Interviewer: The starting design is a 63-residue minibinder: GALERIREFLDERAQTPHNHRKVDEFAEHVRRLLRRGMTPEDFTEVINNLFDLVDMILQERAQ

Its target is a protein-tyrosine-phosphatase from Azospirillaceae: MMPPDSQTPDMTLPQPPNGTRYGMVNRRLGVLFVGRVNAGRSMMAEALLRHHAGHRFDAHSAGLTPVDRPNPYALARLRAEGVATAGLAPKPLERFMAPDAPPVDIVITVSELAATGMAGAWPGQPVTAHWALPDPDPALYPDADAPEVLVDAIFQDLRRRIDVLSVLPAHCLLALSQWQDEDDDGLRTA

The two are predicted to dock like this:
């Protein structure tokens, strides 16, 4: 019995219902998780969102200074949960600013450095949020004897946050983007 | 409007006077920011506060 590690995400999986013509839910909402190196926090968040709610969200992740490969403890933790890891790889943030980049509706920074580094203009003006999570890089904890413990704590925290994101209906999430553009509840100079 | 839709969603799920007060505080804070014009930093703060508030409500319901 092979796990689905040979699967590729494709656009036929969790498709919107036929006949969605007025169309704000015609496509999945793009979510980009941004971290320092895209090997732990942001990568796990991408995988968890795709696993939990891939029918509603198109999950991505990136790093400011991507490393060569995922954190092996993060990969192991995802696999222990039965979360697909095929295709997870650290990648640069600039990929999502290119003209051919997939649409991003929501950006979530998972490191303080990523939050600071996101000060520039974003294509499409996505909704932005910040999830303060400890950095699981083992080099930051030379005396730790159980690096998987921090990774598990981060994983559990991310799972709770993904549940929160998934509970919010599309109209609430889209309403957040509308605050950038216009009047809400008649609070303008009336 | 958008704030009212979000407030209704939160109020439907909050189960204690404490969390109803937190929903009210959130809505009032957003209204103040909307009146003076939200900066991108204000918007990020609001989104973070919304996520934290939803999490508090979900944890309350799990008790």
């Amino acid at each position: 019995m092979m796990p689905p590690d040979s699967q590729t995400p494709d656009m036929t999986l969790p498709q919107p219902p036929n006949g969605t013509r007025y169309g704000m839910v015609n496509r999945r909402l793009g979510v980009l998780f941004v971290g320092r190196v895209n090997a732990g926090r942001s990568m796990m968040a991408e995988a968890l969102l795709r696993h939990h709610a891939g029918h509603r969200f198109d999950a991505h992740s990136a790093g400011l200074t991507p490393v060569d490969r995922p954190n092996p403890y993060a990969l192991a933790r995802l696999r222990a949960e039965g979360v697909a890891t095929a295709g997870l790889a650290p990648k640069p943030l600039e990929r999502f600013m290119a003209p051919d980049a997939p649409p991003v509706d929501i950006v979530i920074t998972v490191s303080e450095l990523a939050a600071t580094g996101m000060a520039g203009a974003w294509p499409g003006q996505p909704v932005t949020a910040h999830w303060a999570l400890p950095d699981p890089d083992p080099a930051l904890y030379p005396d730790a004897d159980a690096p998987e413990v921090l990774v598990d704590a981060i994983f559990q925290d991310l799972r709770r946050r993904i549940d929160v994101l998934s509970v919010l209906p599309a109209h609430c999430l889209l309403a957040l983007s509308q605050w950038q553009d216009e009047d809400d509840d008649g609070l303008r100079t009336a | 409007g958008a704030l009212e839709r979000i407030r209704e969603f939160l109020d439907e799920r909050a189960q204690t006077p404490h969390n109803h007060r937190k929903v009210d505080e959130f809505a009032e804070h957003v209204r103040r920011l909307l009146r003076r014009g939200m900066t991108p930093e204000d918007f990020t703060e609001v989104i973070n506060n919304l996520f934290d508030l939803v999490d508090m409500i979900l944890q309350e319901r799990a008790q």

How do they sit together?

Designer: All structures and binding effects here are computed predictions, not measurements. The binder's first and third helices cover a hydrophobic stretch of the target that includes Val164, Val167, Leu168, Leu176 and Trp179. Binder Thr44 and Asn48 hydrogen-bond to a target strand, at Thr128 and the backbone of His130. This design is the initial parent sequence, and each mutant is compared with the current parent.

Interviewer: Binder Phe43, in helix 3, rests against target Leu176, Trp179 and Gln180. Does F43E help or hurt?

Designer: It helps predicted binding greatly, and the mutant becomes the parent sequence. Glu43 keeps only the Trp179 contact. The site probably suits a smaller, polar side chain better than a bulky ring.

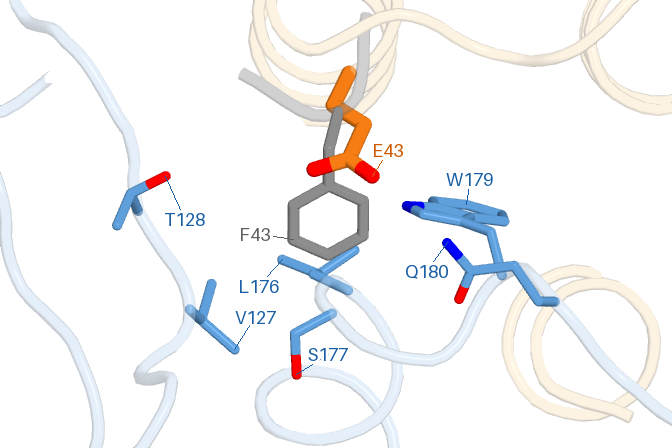
F43E with target Leu176, Trp179 and Gln180, showing the old side chain in gray, the new in orange and target residues in blue. Dashes in these pictures mark polar contacts in a single prediction; the text counts only contacts that most of the models share.

Interviewer: Binder Ala2, in helix 1, touches target Ala175 and Trp179. Is A2L predicted to be the better binder?

Designer: No, far worse. Leu2 also reaches target Glu182, but the binder shifts, its Arg5 losing a hydrogen bond to target Gln178 and its Phe9 leaving target Cys172. Leucine may be too large here.

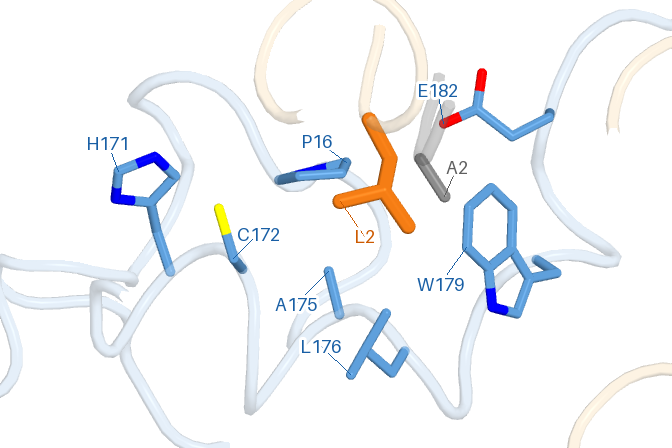
A2L with target Ala175, Trp179 and Glu182.

Interviewer: Binder Phe51, in helix 3, meets target Trp131, Val164 and Leu168. What does F51M do to affinity, paired with A2N beside target Ala175 and Trp179?

Designer: The pair sharply reduces predicted affinity. Asn2 loses Ala175 and Met51 loses Leu168. Either could weaken the hydrophobic packing, but their effects cannot be separated.

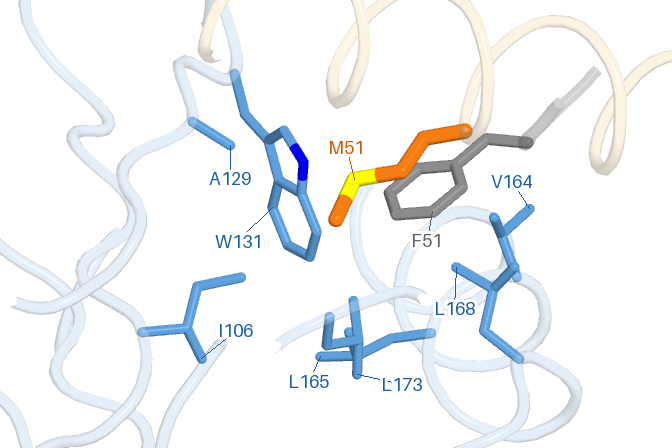
F51M with target Trp131, Val164 and Leu168.

Interviewer: Binder Arg5 touches target His171 and bonds to Gln178, while binder Asp42, in helix 3, has no consistent target partner. Would R5I with D42R lose grip?

Designer: Yes, its modelled grip loosens greatly, and no reliable binding arrangement emerges. The lost arginine contacts or the charge reversal could be responsible.

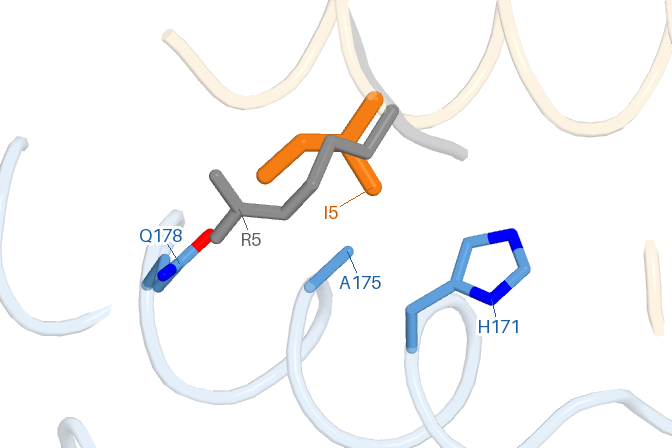
R5I with target His171, Ala175 and Gln178.

Interviewer: Does R5Y, replacing that same arginine beside target His171 and Gln178, help or hurt?

Designer: It hurts predicted binding. Tyr5 lies against target Pro16 and Pro17 instead, and binder Ala2 loses target Trp179. The ring may disturb how the start of helix 1 sits.

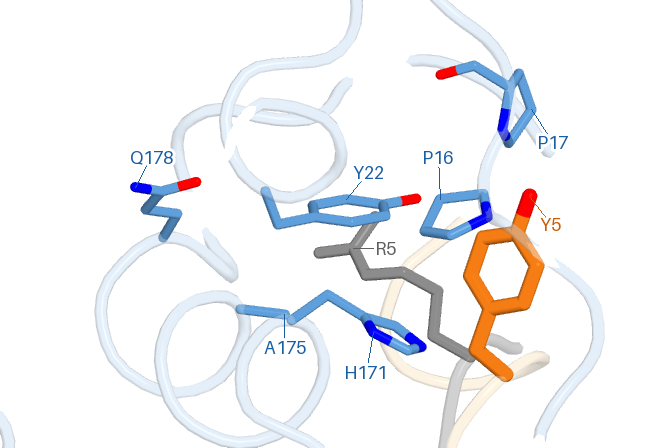
R5Y with target Pro16, Pro17, His171 and Gln178.

Interviewer: Binder Leu58, late in helix 3, contacts target Val167. Is L58F predicted to bind better?

Designer: No, worse. Phe58 still meets Val167, while binder Phe51 gains target Leu165 and binder Arg5 loses its hydrogen bond. The ring seems to add bulk without finding another partner.

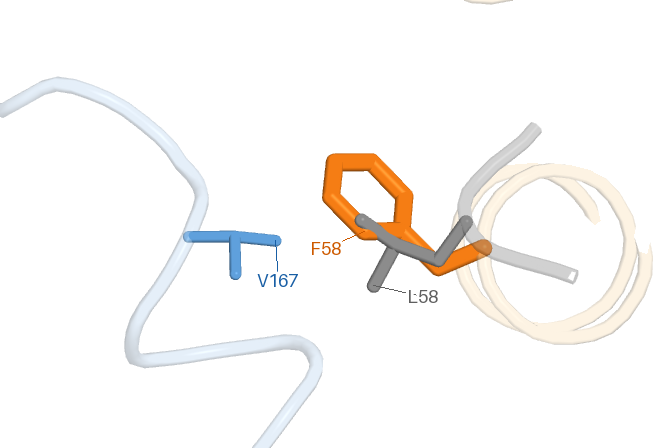
L58F with target Val167.

Interviewer: Binder Val46, in helix 3, leans on target Trp179. What does V46K do to affinity?

Designer: It reduces predicted affinity severely, leaving the binder's placement uncertain. A long, charged lysine probably fits poorly among the nonpolar side chains around that tryptophan.

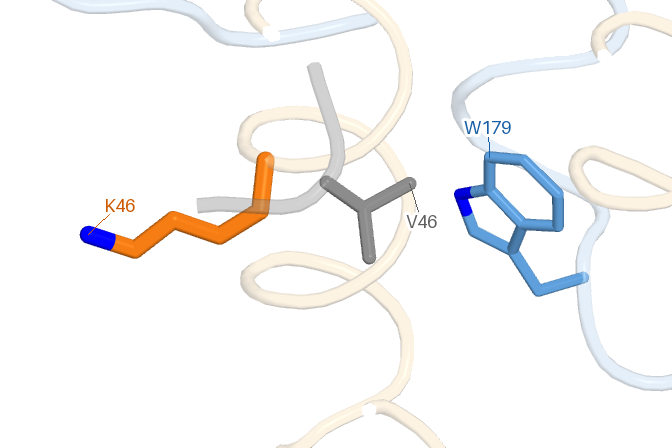
V46K laid onto the parent's pose, with target Trp179.

Interviewer: Binder Phe9, in helix 1, spans target Val167, Leu168, Pro169 and Cys172. Would F9V lose grip, combined with L58F beside Val167?

Designer: Yes, the predicted grip is much looser, with no dependable docking. L58F alone costs less, which suggests that shrinking Phe9 adds to the damage.

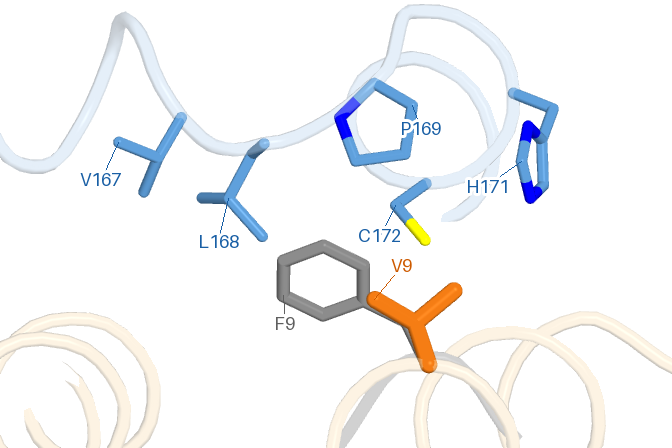
F9V laid onto the parent's pose, with target Val167, Leu168, Pro169 and Cys172.

Interviewer: Binder Leu3, in helix 1, touches target Trp179, and binder Phe51 touches target Trp131, Val164 and Leu168. Do L3F and F51I together help or hurt?

Designer: They hurt badly in the prediction, which settles on no convincing complex. Phe3 might crowd the tryptophan, or Ile51 might cover less surface than the ring, but neither mutation is isolated.

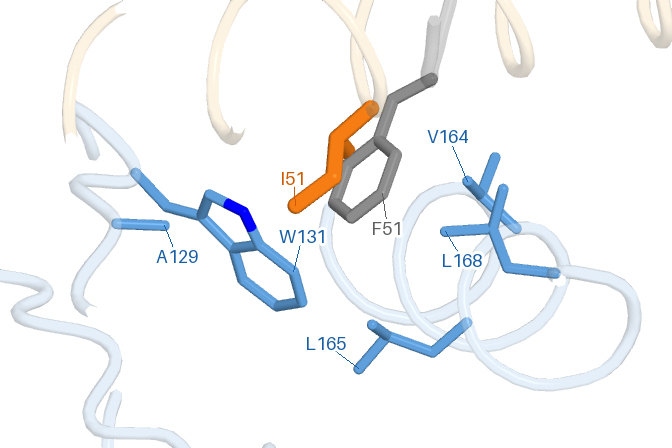
F51I with target Trp131, Val164 and Leu168.

Interviewer: Returning to binder Phe9 on the target patch around Leu168 and Pro169, is F9Q predicted to be the better binder?

Designer: No, far worse, and it cannot be placed reliably. Glutamine is polar and, like valine, lacks the broad flat face that this patch appears to favor.

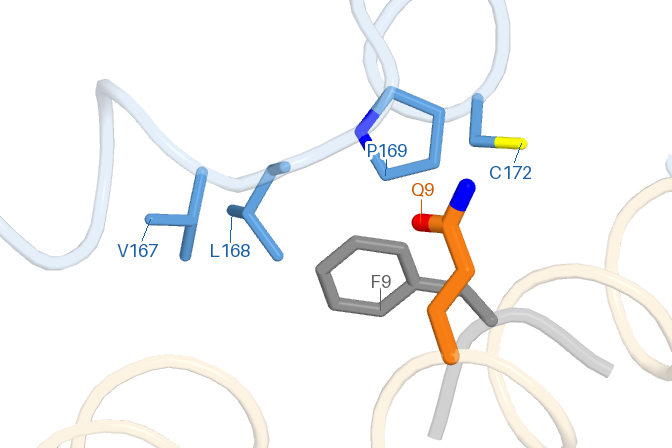
F9Q with target Val167, Leu168, Pro169 and Cys172.

Interviewer: Binder Glu43 lies against target Trp179. What does E43Q do to affinity?

Designer: It leaves predicted affinity about the same, so Glu43 stays. Gln43 only grazes target Leu176, Trp179 and Gln180. The earlier gain therefore probably owes more to replacing phenylalanine than to adding negative charge.

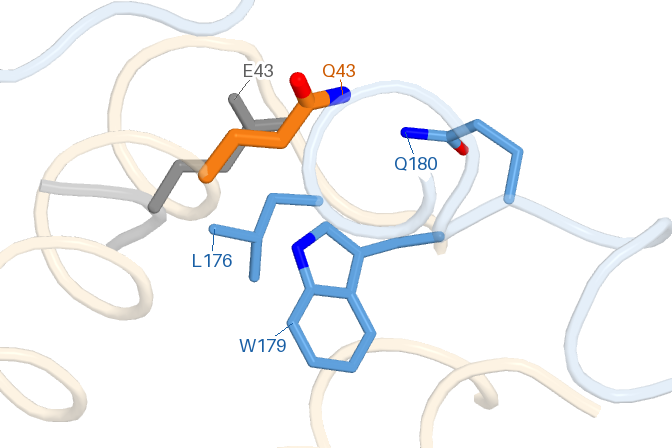
E43Q with target Leu176, Trp179 and Gln180.

Interviewer: Binder Ile47, in helix 3, contacts target Leu176. Would I47A lose grip?

Designer: No, its predicted grip tightens greatly, and I47A joins F43E in the parent sequence. Ala47 merely brushes Leu176 and the target strand. Binder Leu50 gains target Leu168, binder Phe51 trades target Trp131 for Ala129, and binder Ala2 reaches target Glu182, although binder Arg5 loses its hydrogen bond. A smaller side chain may let the helix settle more snugly.

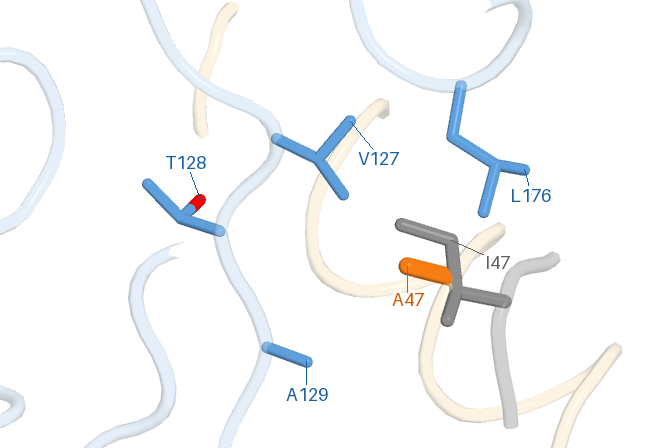
I47A with target Val127, Thr128, Ala129 and Leu176.

Interviewer: Binder Arg5 now touches only target His171. Does R5L help or hurt?

Designer: Neither, by prediction, so Arg5 stays. Leu5 keeps the His171 contact. With the hydrogen bond already absent in this parent, leucine can apparently stand in for arginine's nonpolar stem.

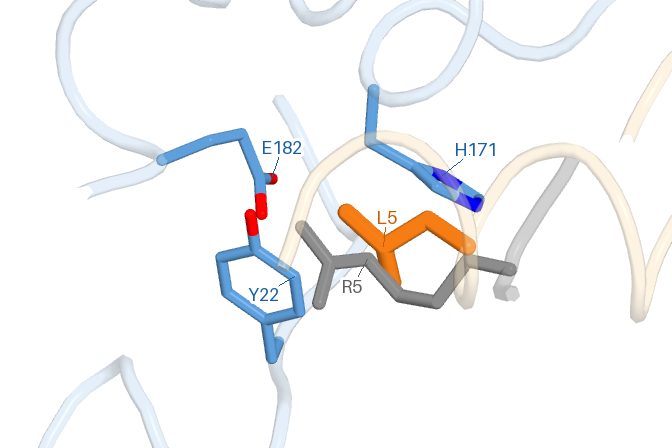
R5L with target Tyr22, His171 and Glu182.

Interviewer: Binder Arg13, in helix 1, and Gln15, in the following loop, make no lasting target contact. Is R13F with Q15F predicted to bind better?

Designer: Yes, better, and both enter the parent sequence. Phe13 takes over target Val167 from binder Phe9, while Phe15 finds no regular partner. Binder Arg5 regains its hydrogen bond, and binder Ile6 and Leu58 pick up target Ala175 and Asp163, respectively, though binder Leu3 leaves target Trp179. Phe13 plausibly extends the hydrophobic surface, but neither mutation can be credited alone.

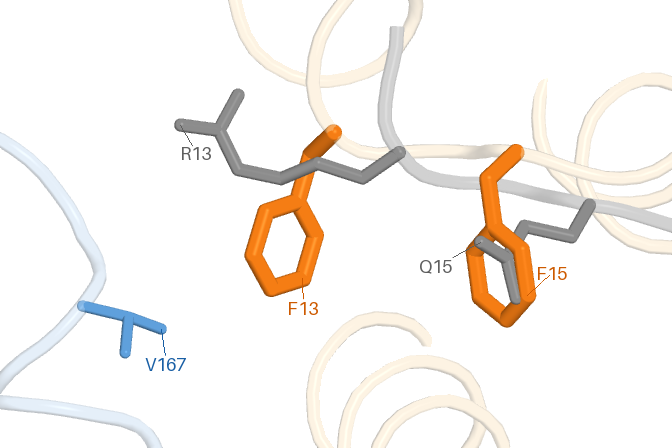
R13F and Q15F with target Val167.

Interviewer: Binder Asn19, in helix 2, has no stable contact with the target. What does N19Q do to affinity?

Designer: Predicted affinity is essentially unchanged, so Asn19 stays. Gln19 makes no steady contact either, consistent with a conservative swap outside the interface.

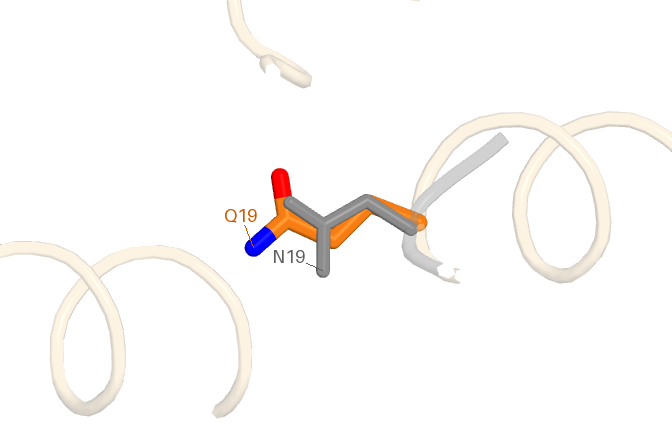
N19Q, with no target residue close enough to be drawn.

Interviewer: Which design comes out best overall?

Designer: The one carrying F43E, I47A, R13F and Q15F. It is predicted to bind far better than the start, with a confidently modelled interface.

Its sequence is: GALERIREFLDEFAFTPHNHRKVDEFAEHVRRLLRRGMTPEDETEVANNLFDLVDMILQERAQ

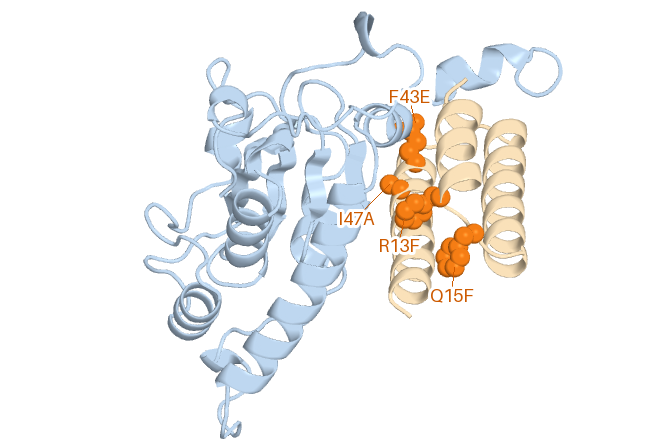
The whole final complex, with the target pale blue, the binder pale orange and the side chains that differ from the start as orange spheres.

Interviewer: What does this target want from a binder?

Designer: The predictions favor a hydrophobic face with carefully placed bulk. Binder Phe9 covers target Leu168, Pro169 and Cys172, and binder Phe51 sits among target Val164, Leu165, Leu168 and Leu176, though the case for its ring rests on double mutants. Binder Phe13, Leu50, Val54 and Leu58 extend that face, while Ile6, Val30, Leu34, Met38 and Val46 surround target Trp179.

Polar contacts line the edges. Binder Thr44 and Asn48 bond to the target strand, and binder Asp55 and Arg5 form salt bridges with target Arg160 and Asp181, respectively. Of these, only Arg5 is varied, and it tolerates leucine in one parent.

On the binder, the predictions also favor small side chains at positions 2 and 47 and a polar one at 43. They disfavor aromatic rings at 5, 43 and 58, lysine at 46, and giving up the ring at 9.